Nanobody mutations against a YhcH/YjgK/YiaL family protein

The target is a YhcH/YjgK/YiaL family protein from Seleniivibrio, with this sequence: MAIVTVLDELINACADETVKKYLLSLKDEKSDAVRRIRSFSQPTFERFQITDSIFAIEQSFDTKDRELCFFESHRNYIDIQIIIDGSEQMELCRIEKLETDVPFDAGKDLIKYKLTDNASKLAFSGFDCAVYFPADAHLCVAKLGETSTVYKTVLKVPADGTFQAIFPNTFA

The binder is a 116-residue nanobody, which starts as: QLQLVESGGGLVQAGGSMRLSCAASGSIIGYETGWHRQAPGKQRELVAAIRNDRIVYDDSVKGRFTISRDNTKNTVYLQMNSLKVEDTAVYYCARQPDYFPFLFYWGQGTQVTVSS

Modelled complex:
Amino acid sequence: MAIVTVLDELINACADETVKKYLLSLKDEKSDAVRRIRSFSQPTFERFQITDSIFAIEQSFDTKDRELCFFESHRNYIDIQIIIDGSEQMELCRIEKLETDVPFDAGKDLIKYKLTDNASKLAFSGFDCAVYFPADAHLCVAKLGETSTVYKTVLKVPADGTFQAIFPNTFA
Amino acid sequence: QLQLVESGGGLVQAGGSMRLSCAASGSIIGYETGWHRQAPGKQRELVAAIRNDRIVYDDSVKGRFTISRDNTKNTVYLQMNSLKVEDTAVYYCARQPDYFPFLFYWGQGTQVTVSS
Repeated sequence: MAIVTVLDELINACADETVKKYLLSLKDEKSDAVRRIRSFSQPTFERFQITDSIFAIEQSFDTKDRELCFFESHRNYIDIQIIIDGSEQMELCRIEKLETDVPFDAGKDLIKYKLTDNASKLAFSGFDCAVYFPADAHLCVAKLGETSTVYKTVLKVPADGTFQAIFPNTFA
Repeated sequence: QLQLVESGGGLVQAGGSMRLSCAASGSIIGYETGWHRQAPGKQRELVAAIRNDRIVYDDSVKGRFTISRDNTKNTVYLQMNSLKVEDTAVYYCARQPDYFPFLFYWGQGTQVTVSS
């Protein structure tokens, strides 16, 4: 089941030294990670390899109307979404409650779903975090009231036991 | 690689009408598709977009512009009525990629010029 938490709790729960070093760096404005993320002058993303199997999608964007966002899920990766700065509405719904819009594409590790008004709405700001497992369909990038520029990173963790090894004492 | 081809731009007098078309080389079903515009010296801005049964318009065009689509032809249209000189811009067709709702595939753009 999805986890909603804060960066300090992820750091405290993290048993892997390489992943923990990356998470700690997100709190340091002078770190390479924060400097990379804050250097984005337009909506974009960049991949950053953390370990052999774990990478981050570091990104910046302006939030938009939820009607133009989409629910998605992944089968092969768990998302750890971490806000660095800005405000974002995310939404959460179990995949079995949603109507598929674009079916699973194995090459993209992606399923897209039709918009629903029956999802949990989550208000996120700096250092708020969410963990989305394969059964957790999520909508991102939606504005929380007014448009906000968001700086965030999304760790992609293989859905093969790697998350449990890195976080051996689960939050739930 | 997704391709977007705009057509229908040109010169029109204020108060007139114009229709833009954008043909996509792939499916638009399940993806935001729409129109953005960029006037000289300004940033590109959303004009209108559609995804499934949801439509969004910029406030400056609401009531004057209508977006529509033909899913069987992977084509999106922008009907522009009651055109104003301030509507003069390059109009770009845009379609969301698979992953990021804040990024787009873009067409090459078509010039719309509204003369007084």

The target's site includes a strand surface around F45, I57, Q59 and F61, a helical stretch at E67 and L68, and loops bearing K64, F70, D101, K108, C140 and V141. Another strand supplies K112. Both chains are numbered sequentially, with no antibody numbering scheme.

Nothing here is measured; all structures and outcomes are computed. Each mutant is made from, and compared with, the best design so far, called the reference.

1. Would E32D+F102M hurt how this binder sticks to the target? Yes, it is predicted to hurt badly. In the reference, CDR1's E32 forms a salt bridge with target K64, and CDR3's F102 lies against target P43, T44, Q59, F61 and V141. The mutant cannot be placed reliably, so its contacts are unknown. The shorter acid, the missing ring or both could be responsible.

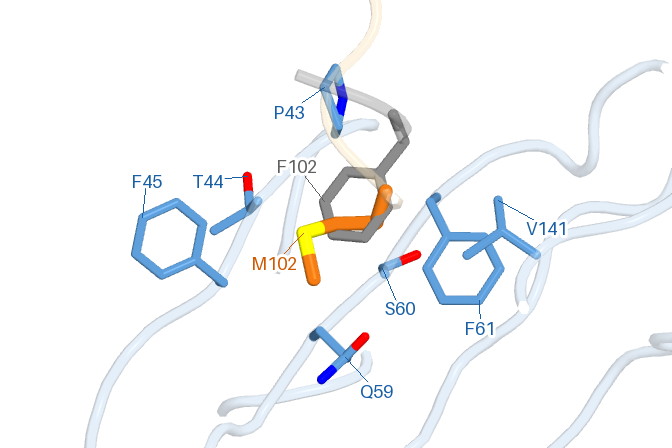
F102M near target T44, Q59, F61 and V141, with the old side chain gray, the new one orange and target residues blue. Only one of the repeated predictions is pictured each time, with dashes for its possible hydrogen bonds; the discussion ignores those that don't recur across predictions.

2. Could you check whether P101Q gives the target a stronger partner? Yes, a stronger one is predicted, and it becomes the reference. At this CDR3 position, glutamine keeps proline's backbone hydrogen bond to target K64 and its contacts with F70 and V141. It adds packing against target K64 and a hydrogen bond to the C140 backbone, which plausibly outweigh the hydrogen bonds lost by binder Q96 and Y99.

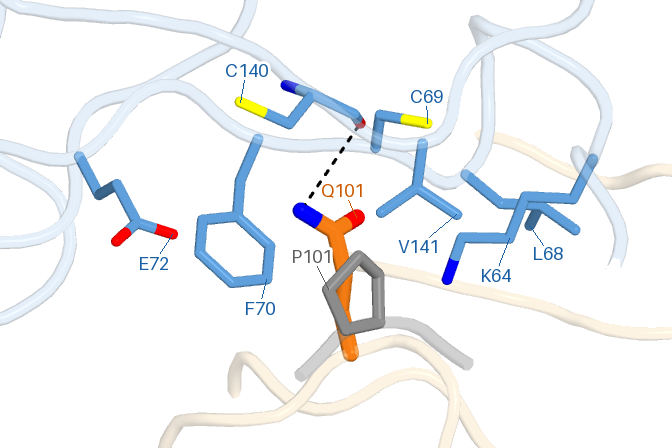
P101Q among target K64, F70, C140 and V141.

3. What is the expected binding outcome of Q101R? Likely much impaired relative to the reference. Arginine keeps glutamine's contacts and adds a salt bridge to target E72 and a hydrogen bond to the F70 backbone. The contacts do not explain the loss; burying a longer, charged side chain may cost more than these bonds repay.

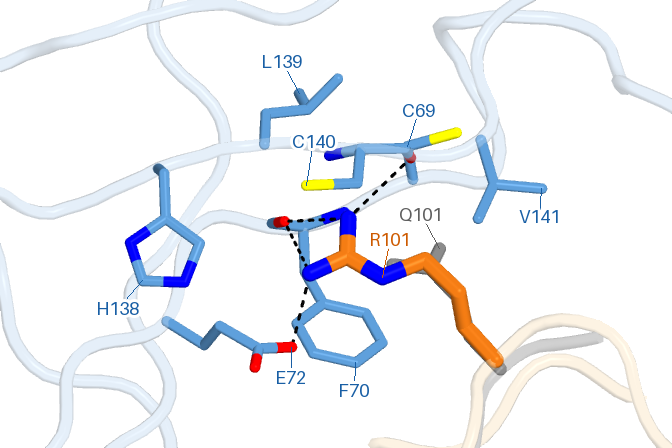
Q101R among target F70, E72, C140 and V141.

4. Would F102R be preferred for engaging the target? No, the reference is predicted to bind far better. Phenylalanine covers target T44, Q59, F61 and V141, whereas arginine retains only F61, and binder Q101 loses its bond to target C140. This patch seems to suit a broad, uncharged ring better than a flexible, charged chain.

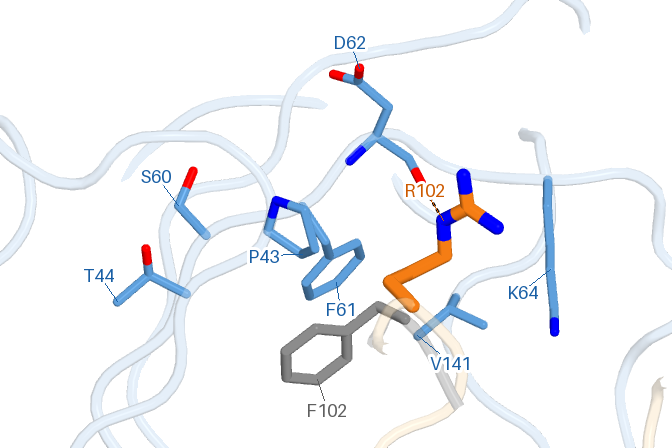
F102R near target T44, F61 and V141.

5. How does G30S+P97S affect the thermodynamic favourability of binding? It is predicted to go up, and both mutations are carried forward. In CDR1, S30 hydrogen-bonds to target D101, where glycine had no lasting contact. In CDR3, S97 gives up proline's glancing contact with target K112, and binder D98 loses bonds to target K108 and K112. The new hydroxyl bond may explain the gain, but so may a freer CDR3.

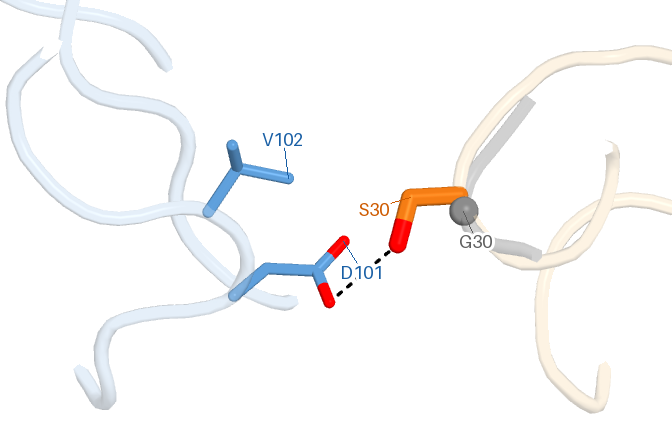
G30S beside target D101 and V102.

6. Would Q96L weaken the binder's hold? No, no real effect is predicted, and the reference stays. This CDR3 glutamine only grazes target F70 and K112, and leucine likewise skims K64 and F70. Nearby hydrogen bonds rearrange, but neither side chain appears to contribute much itself.

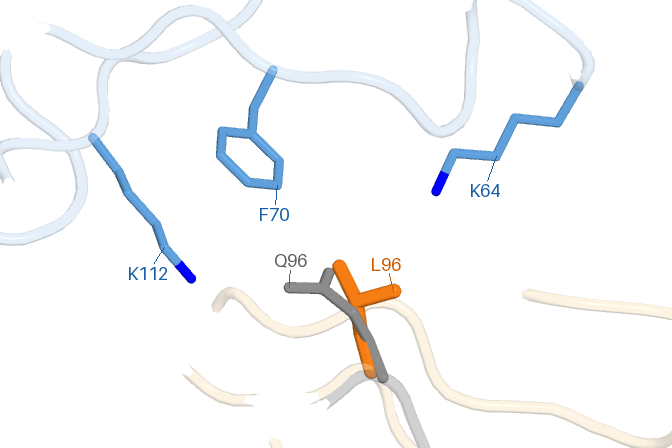
Q96L near target K64, F70 and K112.

7. Does E32W give the target a stronger partner? No, a far weaker one is predicted. Tryptophan still touches target L68 but cannot form the salt bridge with K64. Binder A49 and R51 also lose their packing there, despite new contacts elsewhere. Both the missing charge and the added bulk probably matter.

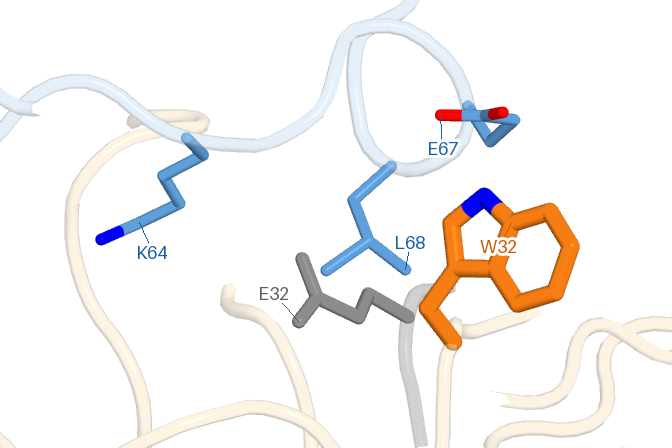
E32W beside target K64, E67 and L68.

8. What binding outcome is expected for A49T? Likely impaired relative to the reference. Both side chains at this CDR2 position rest against target L68, but with threonine present, binder R51 no longer does. A branched, partly polar residue may crowd a spot where a methyl group fits.

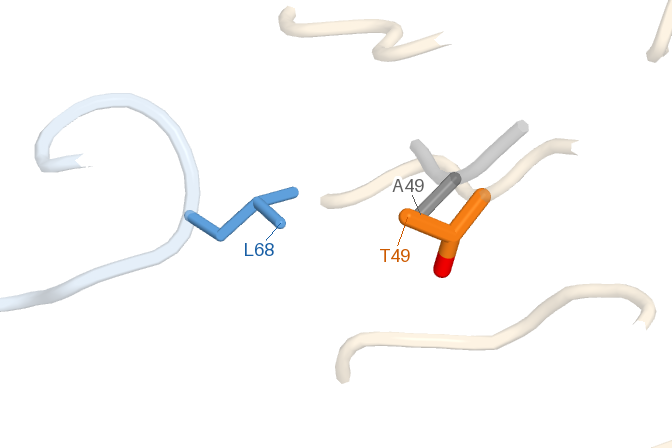
A49T against target L68.

9. Would S30G+L103Y be preferred over the reference? No, the reference is predicted to bind better. Glycine gives up the hydrogen bond to target D101. In CDR3, tyrosine keeps leucine's contact with target F45 but loses P43. Either loss could account for the result, and extra packing by binder Q101 and F102 does not appear to compensate.

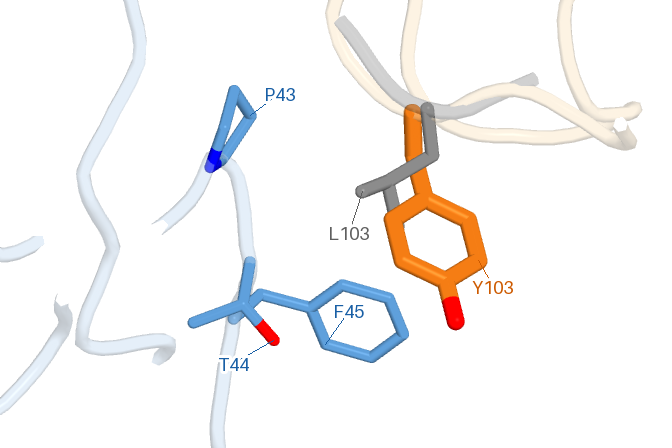
L103Y near target P43, T44 and F45.

10. How is the favourability of binding affected by N52G+F100M? It is computed to be about unchanged, so neither mutation is kept. Glycine removes a CDR2 hydrogen bond to target D101, while methionine covers target F45 and I57 as the CDR3 phenylalanine does. Unless opposing effects cancel, that bond seems dispensable and another hydrophobic side chain can serve at binder position 100.

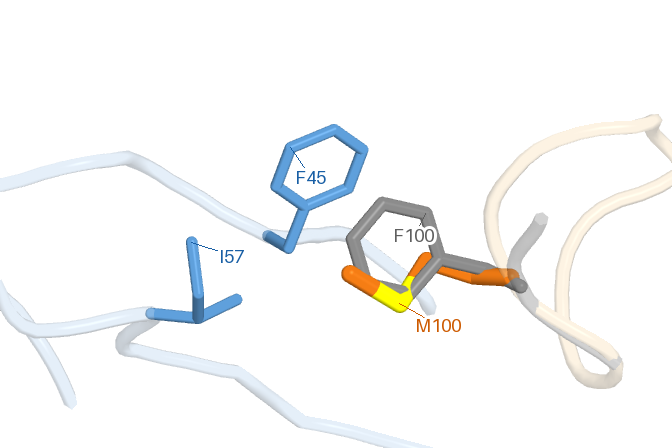
F100M against target F45 and I57.

11. Would Y31L+F102Y hurt binding? No, it is expected to make little difference, and the reference stands. CDR1 position 31 only brushes the target with either residue. Y102 preserves the ring contacts with target T44, Q59 and F61 and adds a hydrogen bond to Q59. That bond may merely replace one the hydroxyl would make with water.

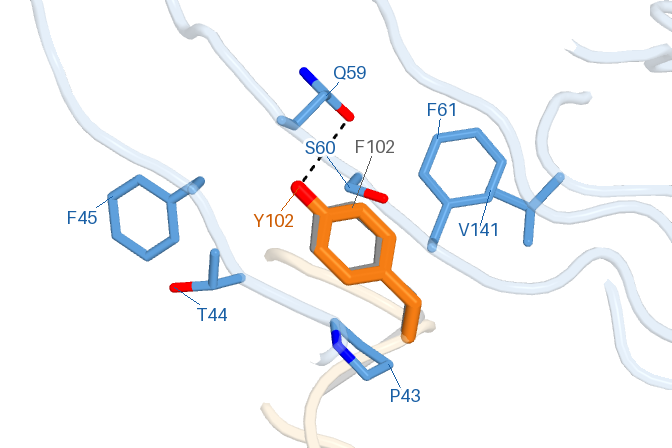
F102Y near target T44, Q59 and F61.

12. Could Y31V+R51D give the target a stronger partner? No, the prediction is a weaker one. Binder position 31 stays marginal. In CDR2, R51 lies across target L68 and F70 and pairs with D101; aspartate loses all of this and sets a negative charge near that acid. Repulsion and lost packing are plausible causes, though the mutations are not separated.

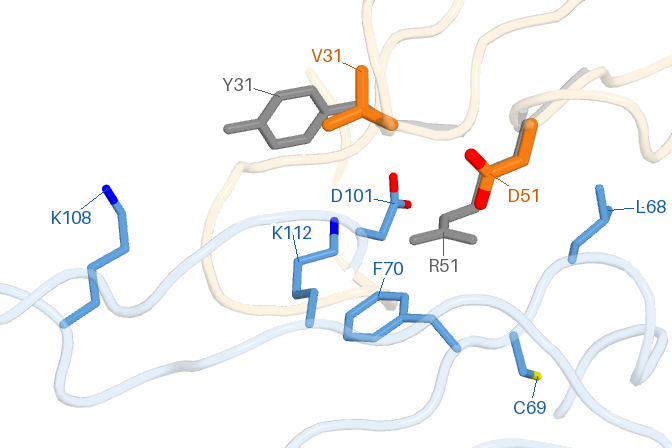
R51D and Y31V with target L68, F70, D101, K108 and K112.

13. What should V56K+F100H do to binding? It is predicted to impair it. In CDR2, lysine keeps valine's contacts with target D65 and L68 and adds a salt bridge to D65, but binder R54 loses its bridge to target E67. H100 touches target F45 but not I57. The exchange of bridges may gain little, while the more polar ring covers less hydrophobic surface.

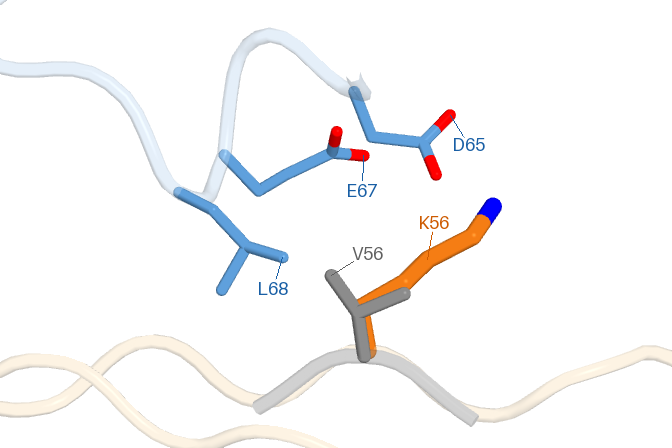
V56K beside target D65, E67 and L68.

14. Would S30G+Q101R be the better choice for engaging the target? No, modelled binding is far better for the reference. Glycine loses the bond to target D101, and arginine again reaches target E72. Since Q101R alone causes a large predicted drop, it probably explains much of this one.

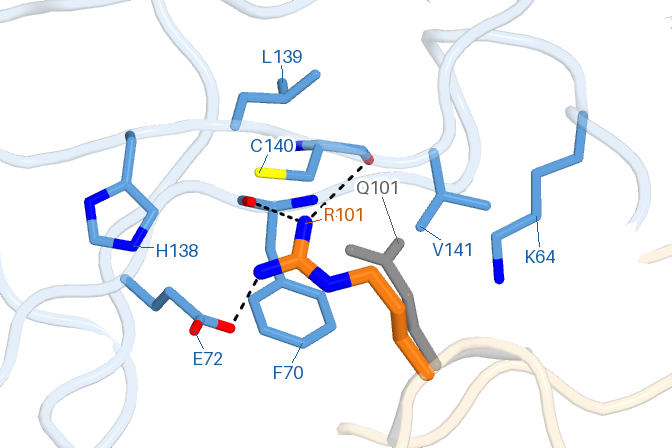
Q101R among target K64, F70, E72 and C140.

15. What happens to the favourability of binding with R51E+V56M? It is predicted to go down. Glutamate loses the salt bridge to target D101 and only skims the stretch from E67 to F70. Methionine adds contact with target E67, but binder R54 loses its bridge there. An acid again looks ill suited to position 51, although methionine may share the blame.

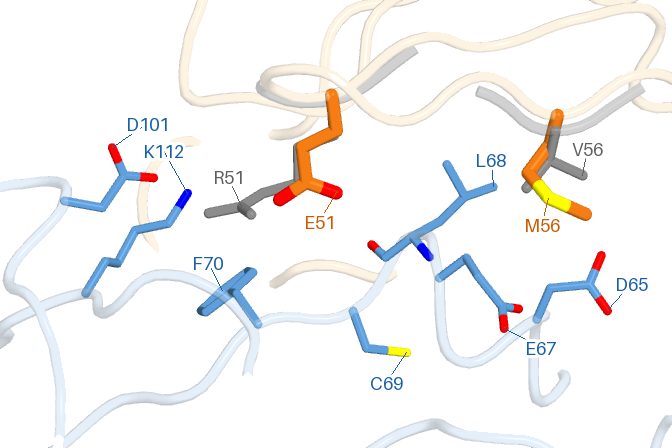
R51E and V56M with target D65, E67, L68, F70 and D101.

16. Would R51H+Q96E hurt how the binder sticks? No, it is actually predicted to help, and this mutant becomes the reference. Histidine gives up the bridge to target D101 but stays against L68 and F70 and hydrogen-bonds to the L68 backbone. E96 turns a faint contact with target K112 into a salt bridge. Binder S30, Y31 and Q101 also gain hydrogen bonds. Either mutation, or both, could drive the improvement.

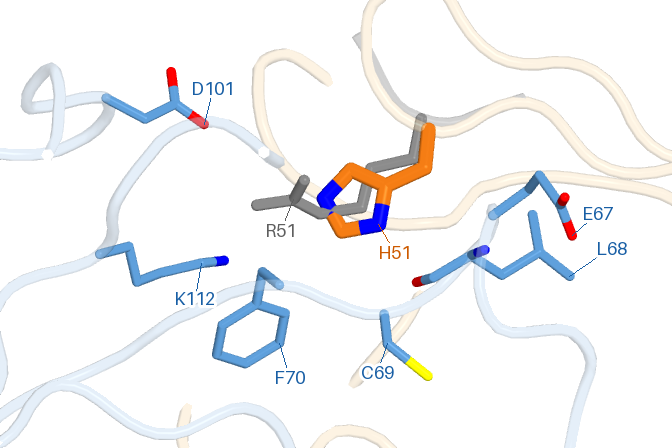
R51H near target L68, F70 and D101.

17. Does S30A+E96M make a stronger partner for the target? No, a much weaker one is predicted. Alanine keeps the backbone bond to target K112 but lacks the hydroxyl that reaches D101. Methionine trades the salt bridge with target K112 for contact with F70. The polar partnerships appear valuable, though their separate worth is unknown.

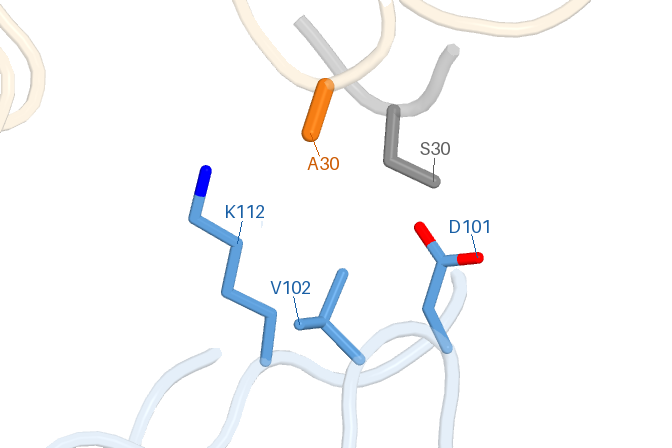
S30A beside target D101, V102 and K112.

The best design overall is mutant 16, carrying G30S+R51H+Q96E+P97S+P101Q. It is predicted to bind far better than the start, with a confidently modelled interface. Its sequence is: QLQLVESGGGLVQAGGSMRLSCAASGSIISYETGWHRQAPGKQRELVAAIHNDRIVYDDSVKGRFTISRDNTKNTVYLQMNSLKVEDTAVYYCARESDYFQFLFYWGQGTQVTVSS

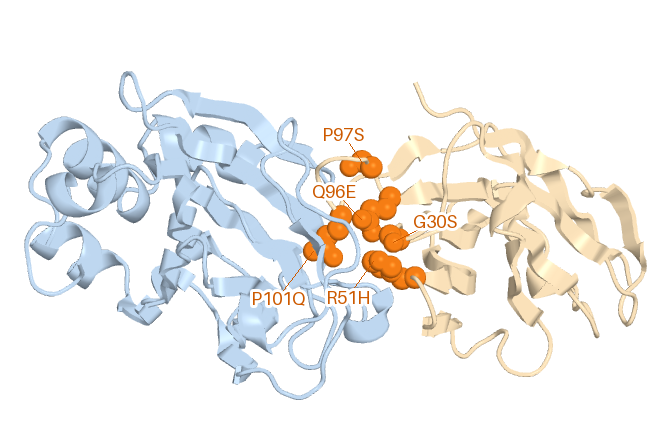
The whole final complex, with the target pale blue, the binder pale orange and side chains that differ from the start as orange spheres.

What does this target want from a binder? The predictions favor hydrophobic cover for its strand surface: an aromatic ring at binder 102 over target T44, Q59 and F61, phenylalanine or perhaps methionine at binder 100 over target F45 and I57, and leucine at binder 103. Among these, neutral glutamine at 101 reaches the backbone of target C140. Around target L68, they favor a small residue at binder 49, valine at 56 and histidine at 51.

They also favor polar partners for the target's charges: binder E32 for target K64, binder E96 for target K112, and binder S30 for target D101. Support for S30, H51, V56, E96, S97, F100 and L103 comes only from paired mutations.

The predictions argue against arginine at binder 101 or 102, tryptophan at 32 and threonine at 49, and less certainly against acids at 51 or histidine at 100. A new salt bridge does not by itself ensure better predicted binding; the side chain that makes it probably has to suit its surroundings too.